Interviewer: What surface does this nanobody cover on its target, a DUF4258 domain-containing protein from Acetobacterium?

The target: MKIEDLRGLYEKDVVFFTQHVIERCKQRNIRPKHIRIAVMSGSIIEDYPDDFLTPSCLILGYIAPDTPLHIVIASNGESAKIVTAYYPDPDKWMSDMKTRKEFEQ

The starting nanobody: QWQLVESGGGLVQAGGSLRLSCTASGFTGPQPLMGWYRQTAGNEREWVAFIYRGGITDYADSVKGRFTISRDNAKNTVYLQMNSLKPEDTAVYYCATDRNGGLSLDEDDLYWGQGTPVTVSS

Computed backbone of the complex, before any changes:
């Protein structure tokens, strides 16, 4: 999955949220505009192309210089769905916010 | 034909622990999204936790810090470790997976197991 393809889906207005994701984002103070910023300026840090029905990826973007956001997005090439969005936990991610820490089992 | 089978429910005293398991079979590999919901009599099913590929997890506020979701992809199994159980956790617990391979978290788009009852006595 390529980030440029996902950005194209935003331009076509075919990126959707489920009710669950809407509620979780409200609770976390993550607005849809933050997710768009992160996708438009961010990068794919993990790619799951072998998901058999709907490929997905993990995106890292910055909504402010010191504010990283992780987004899991799935797409069939025609539309996309936001699976989850969250602020990365520094106990699970190295300071680059894209490299996983190994000491959680 | 796919199947989700939950186990590990039972009766436990408040403050106790239980570990629930759910094994998925008949799928073409590890499901990208698996999770747990629960239901009390007369109420709608309530989301509890989910786990996505790469170990990405989320929890309902009412269970955060007490429950831990994990998965074993080789066995296509998800676990829910429930600690510090309260009477309010009494429910039938359902394993769930996304029918569309990760595109939906709505209840109408999930495949469900049969449920495993959990009773927490005071």
């Amino acid at each position: 999955m390529k980030i440029e393809d996902l950005r194209g889906l935003y331009e076509k207005d075919v990126v959707f949220f489920t009710q669950h994701v809407i509620e979780r984002c409200k609770q976390r103070n993550i607005r849809p505009k933050h997710i768009r910023i992160a996708v438009m300026s961010g990068s794919i840090i993990e790619d799951y192309p072998d998901d058999f029905l709907t490929p997905s990826c993990l995106i890292l973007g910055y909504i402010a210089p010191d504010t990283p956001l992780h987004i899991v997005i799935a797409s069939n090439g025609e539309s996309a769905k936001i699976v989850t969005a969250y602020y990365p936990d520094p106990d699970k991610w190295m300071s680059d916010m894209k490299t996983r820490k190994e000491f959680e089992q | 034909q796919w199947q989700l089978v939950e186990s590990g429910g039972g009766l436990v005293q408040a403050g106790g622990s239980l570990r629930l398991s759910c094994t998925a079979s008949g799928f073409t590999g590890p499901q990208p999204l698996m999770g747990w919901y629960r239901q009390t009599a007369g109420n709608e099913r309530e989301w509890v936790a989910f786990i996505y590929r790469g170990g990405i997890t989320d929890y309902a506020d009412s269970v955060k810090g007490r429950f831990t979701i994990s998965r074993d992809n080789a066995k296509n199994t998800v676990y829910l470790q429930m600690n510090s159980l309260k009477p309010e956790d009494t429910a039938v617990y359902y394993c769930a997976t996304d029918r569309n391979g990760g595109l939906s978290l709505d209840e109408d788009d999930l495949y469900w197991g049969q449920g495993t009852p959990v009773t927490v006595s005071s």

Designer: It covers a largely hydrophobic strand surface, including the target's Tyr48, Val72 and Val83, flanked by loops and helical His20, Arg24 and Arg28. Numbering is sequential along each chain. All structures and binding outcomes here are computed, not measured.

Interviewer: The first trial mutates the binder: Leu103→Gln + Asp106→Ala. The leucine rests on target Thr54 and Ala74; the aspartate grazes target Thr18 and Gln19. Does this weaken predicted binding?

Designer: Yes, greatly. No reliable pose emerges, perhaps because hydrophobic packing is lost.

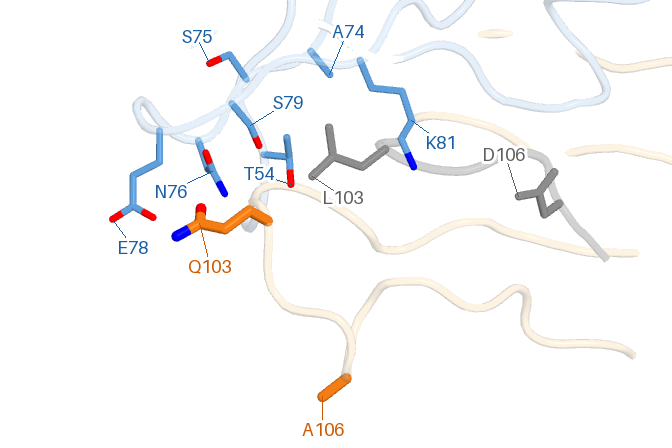
Leu103→Gln + Asp106→Ala overlaid on the earlier pose near target Thr54 and Ala74, with old side chains gray, new ones orange and target residues blue. Dashes in these pictures mark polar contacts in a single prediction; the text follows the consensus of the predictions, so the two can differ.

Interviewer: Asp58→Phe + Ser104→Ile replaces an aspartate salt-bridged to target Arg24 and Arg28, and a serine brushing target Thr18 and Lys81. The predicted effect?

Designer: Negative, strongly, with no dependable pose. Phenylalanine probably leaves those arginines short of a countercharge.

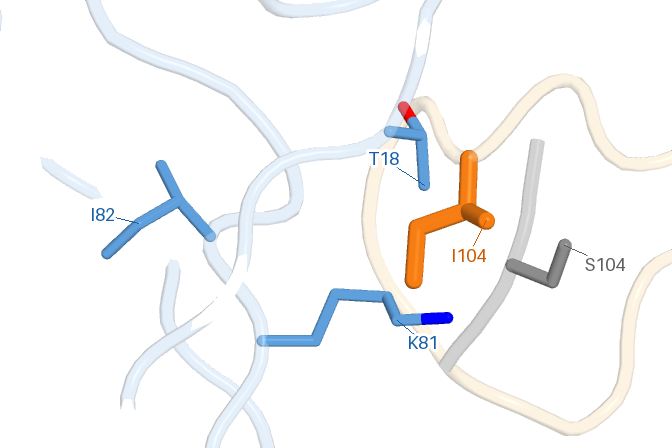
Ser104→Ile overlaid on the earlier pose near target Thr18 and Lys81.

Interviewer: Gln31 lies against target Phe52, and Asp58 pairs with those arginines. Tighter or looser after Gln31→Phe + Asp58→Gln?

Designer: Much looser, as modelled, and the placement is uncertain. Glutamine is polar but neutral, again suggesting that charge matters.

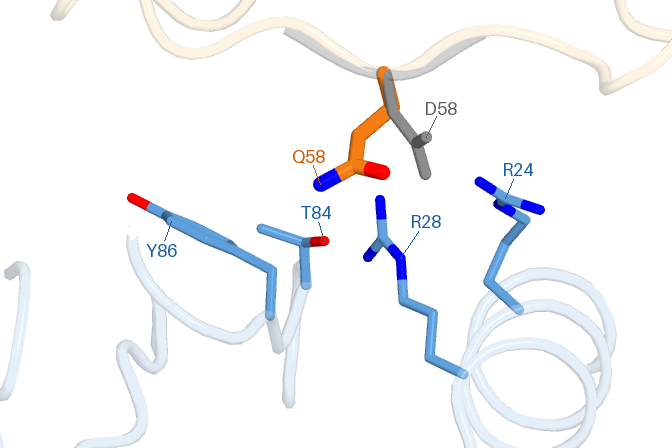
Asp58→Gln overlaid on the earlier pose near target Arg24 and Arg28.

Interviewer: Binder Tyr52 contacts target Tyr48, Val72 and Val83 and hydrogen-bonds to target Ser56; Gly55 has no steady partner. Does Tyr52→Phe + Gly55→Asp weaken binding?

Designer: No, it strengthens predicted binding, giving the best design so far. Binder Phe52 keeps target Tyr48 and Val72. Asp55 salt-bridges target Arg100, plausibly outweighing Gly54's lost backbone bond there, while Asp106 engages target Thr18, Gln19 and His20.

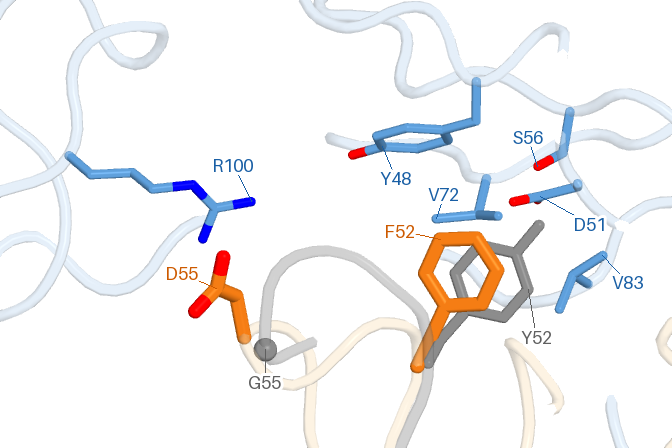
Tyr52→Phe + Gly55→Asp near target Tyr48, Val72 and Arg100.

Interviewer: Building on that, Pro32→Arg + Asp55→Gly changes contacts with target Asp51 and Arg100, respectively. The predicted effect?

Designer: Negative. Arg32 hydrogen-bonds to target Thr54's backbone, apparently too little to repay the lost salt bridge.

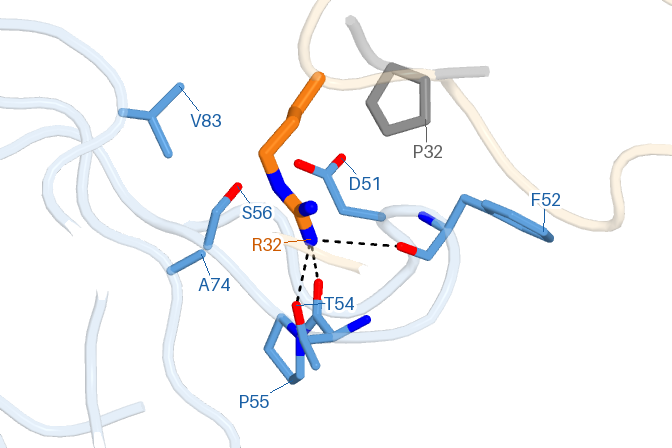
Pro32→Arg near target Asp51 and Thr54.

Interviewer: Asp58 pairs with target Arg24 and Arg28, and Leu105 leans on target His20. Tighter or looser after Asp58→Glu + Leu105→Ser?

Designer: Looser, by prediction. Glu58 keeps both bridges and adds hydrogen bonds to target His20 and Thr84, but Ser105 loses contact and the pose shifts. The missing leucine is the likelier cause.

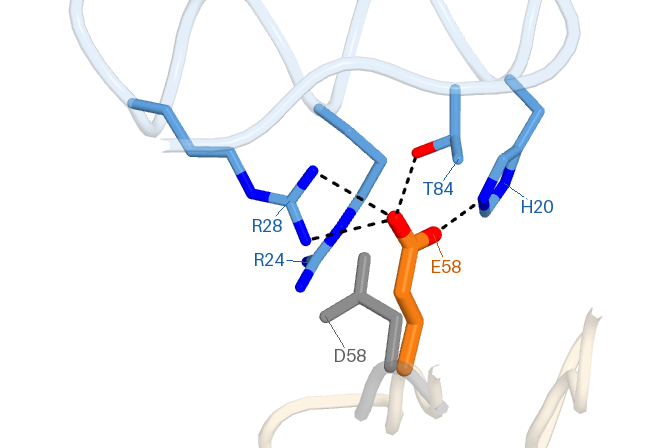
Asp58→Glu near target His20, Arg24 and Arg28.

Interviewer: Gly101 skims target Leu53 and Thr54, while Leu105 covers target His20. Does Gly101→Asp + Leu105→Gly weaken predicted binding?

Designer: Yes, severely, leaving no trustworthy pose. Lost packing or altered CDR3 flexibility could be responsible.

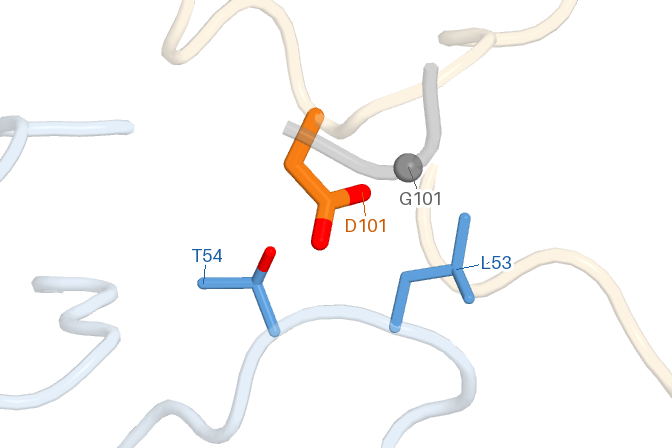
Gly101→Asp overlaid on the earlier pose near target Leu53 and Thr54.

Interviewer: Gly29 has no steady contact, and Asp55 bridges to target Arg100. What is the predicted effect of Gly29→Phe + Asp55→Leu?

Designer: Positive, making this the best design so far. Phe29 settles on target Phe52 and Leu53. Leu55 lies against target Tyr48 and Arg100, with a backbone hydrogen bond to the latter. Added nonpolar burial probably outweighs the salt bridge, though neither mutation is isolated.

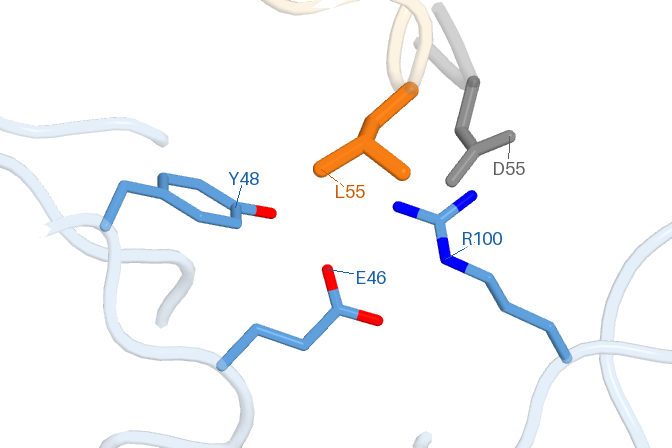
Asp55→Leu near target Tyr48 and Arg100.

Interviewer: From there, Phe29→Leu + Asp106→Gly changes that ring and an aspartate touching target Thr18 and Gln19 and bonding to the target backbone at Gln19 and His20. Tighter or looser?

Designer: Far looser in prediction, with no settled pose. Glycine has no side chain to accept those hydrogen bonds, which may unanchor CDR3.

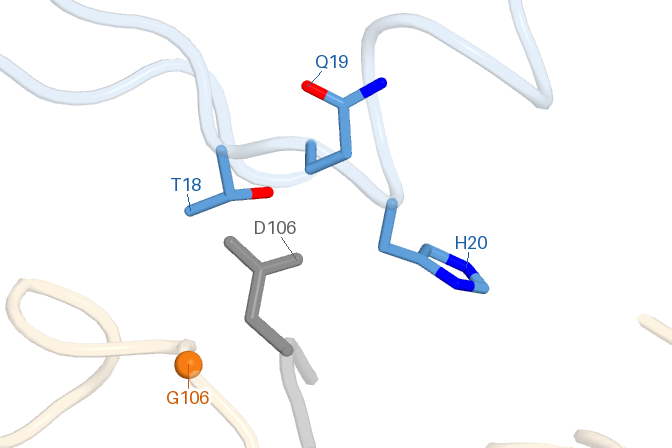
Asp106→Gly overlaid on the earlier pose near target Gln19 and His20.

Interviewer: Tyr59's backbone bonds to target Arg24, and Leu103 now sits on target Val83. Does Tyr59→Trp + Leu103→Ile weaken predicted binding?

Designer: Yes, it does. Trp59 keeps the bond and Ile103 meets target Lys81 and Val83, but Gly102 loses its backbone bond to that lysine. Isoleucine's branching near the backbone may disturb the loop.

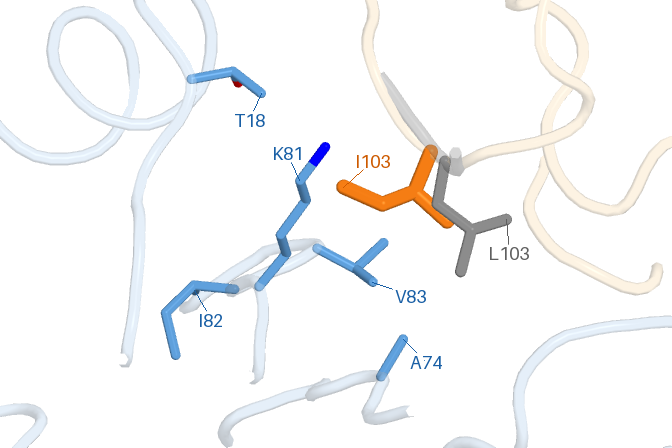
Leu103→Ile near target Lys81 and Val83.

Interviewer: Gln31 now lacks a steady partner, while Leu55 holds target Tyr48 and Arg100. The predicted effect of Gln31→Val + Leu55→Gly?

Designer: Strongly negative. Neither new residue makes steady contact, so losing the leucine's packing seems the main cost.

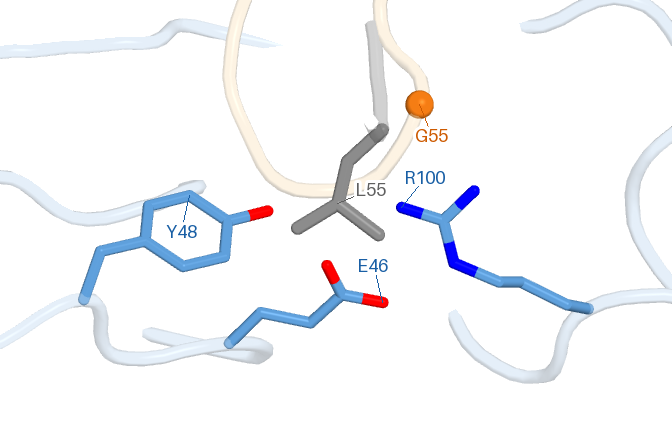
Leu55→Gly near target Tyr48 and Arg100.

Interviewer: Arg53 rests on target Tyr48, and Ile56 lightly touches several target residues, including Leu58 and Tyr86. Tighter or looser after Arg53→Trp + Ile56→Thr?

Designer: Much looser, as computed, without a credible pose. Tryptophan may crowd the site, while threonine offers less nonpolar surface.

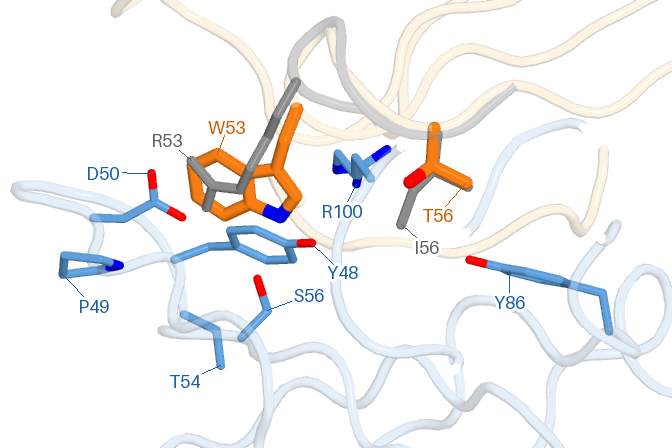
Arg53→Trp + Ile56→Thr overlaid on the earlier pose near target Tyr48 and Tyr86.

Interviewer: Leu33 just reaches target Val83, and Leu55 contacts target Tyr48 and Arg100. Does Leu33→Asp + Leu55→His weaken predicted binding?

Designer: Yes, sharply, and no convincing pose appears. Polar replacements, especially a charge near valine, probably suit this surface poorly.

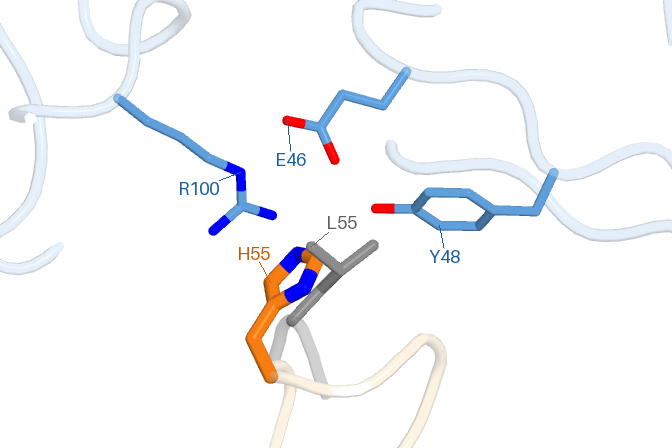
Leu55→His near target Tyr48 and Arg100.

Interviewer: Phe29 covers target Phe52 and Leu53; the binder's own Phe52 covers target Tyr48, Val72 and Val83. The predicted effect of Phe29→Val + Phe52→Ile?

Designer: Very negative. Val29 retains only target Phe52, and Ile52 merely grazes the valines. Smaller side chains seem unable to span these patches.

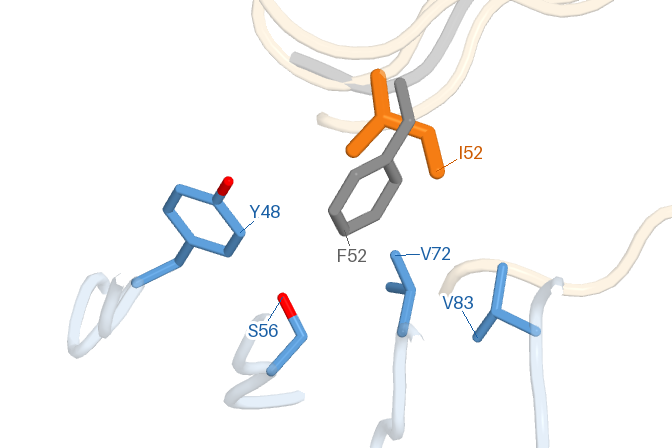
Binder Phe52→Ile near target Tyr48, Val72 and Val83.

Interviewer: Leu55→Gly + Leu105→Phe changes the leucine on target Tyr48 and Arg100 and the one on target His20. Tighter or looser?

Designer: Far looser, by prediction. Phe105 still meets the histidine, but Gly55 makes no steady contact and Asp106 loses part of its hold. Both mutations may contribute.

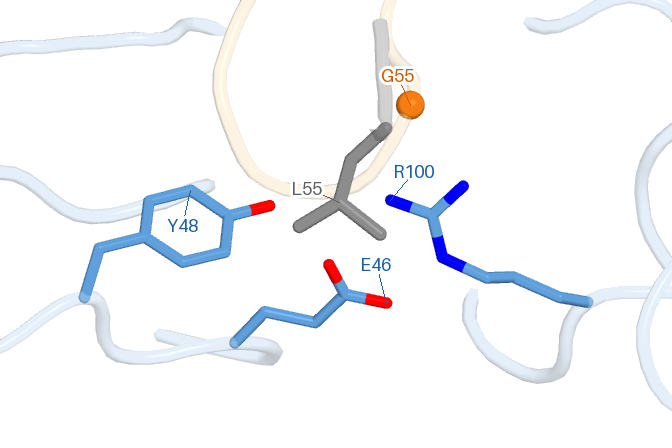
Leu55→Gly near target Glu46, Tyr48 and Arg100.

Interviewer: Asp58 bridges target Arg24 and Arg28, and Gly101 brushes target Leu53. Does Asp58→Trp + Gly101→Trp weaken predicted binding?

Designer: Yes, greatly. The binder cannot be placed reliably, plausibly through lost charge and added bulk.

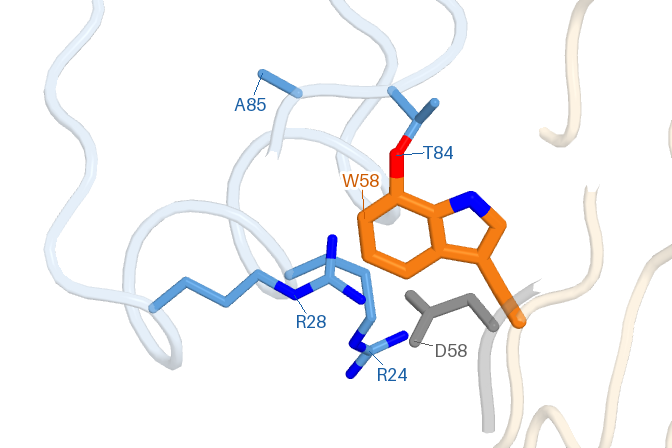
Asp58→Trp near target Arg24 and Arg28.

Interviewer: Binder Phe52 spans target Tyr48, Val72 and Val83, and Arg53 shares that tyrosine. The predicted effect of Phe52→Met + Arg53→Lys?

Designer: Heavily negative. Met52 keeps only target Val72, Lys53 salt-bridges target Asp51, and Leu55 slips off target Tyr48. Uncovering that tyrosine likely costs more than the bridge returns.

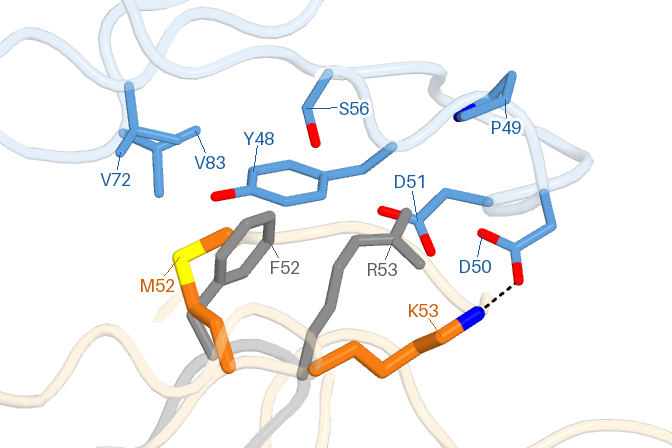
Binder Phe52→Met + Arg53→Lys near target Tyr48, Asp51 and Val72.

Interviewer: Which design ranks best overall?

Designer: The one carrying Gly29→Phe + Tyr52→Phe + Gly55→Leu. Its predicted binding is far better than the start's, with moderate confidence in the interface.

Its sequence: QWQLVESGGGLVQAGGSLRLSCTASGFTFPQPLMGWYRQTAGNEREWVAFIFRGLITDYADSVKGRFTISRDNAKNTVYLQMNSLKPEDTAVYYCATDRNGGLSLDEDDLYWGQGTPVTVSS

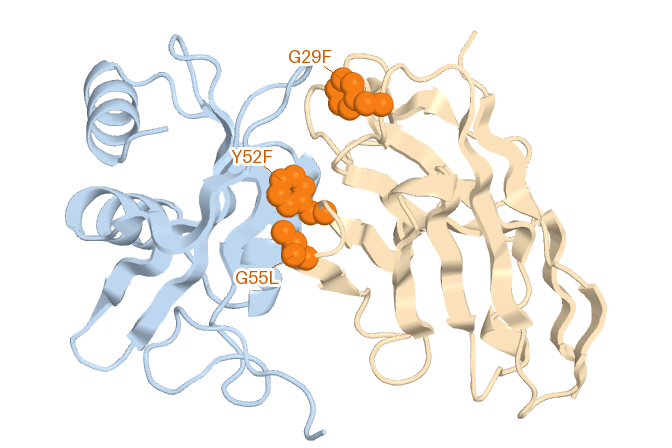
The final complex, target pale blue and binder pale orange, with side chains differing from the start as orange spheres.

Interviewer: What does this target want from a binder?

Designer: The predictions favor hydrophobic packing: phenylalanine at binder position 29 against target Phe52 and Leu53, another at 52 over target Tyr48, Val72 and Val83, and leucine at 55 against target Tyr48 and Arg100. Leucines at 103 and 105 cover target Val83 and His20. They also favor polar anchors: an acid at 58 facing target Arg24 and Arg28, and Asp106 bonding to the target backbone.

Because the mutations come in pairs, these individual preferences are inferences. The predictions argue against shrinking those hydrophobic side chains, neutralizing the acids at 58 and 106, or adding bulk or charge at Gly101.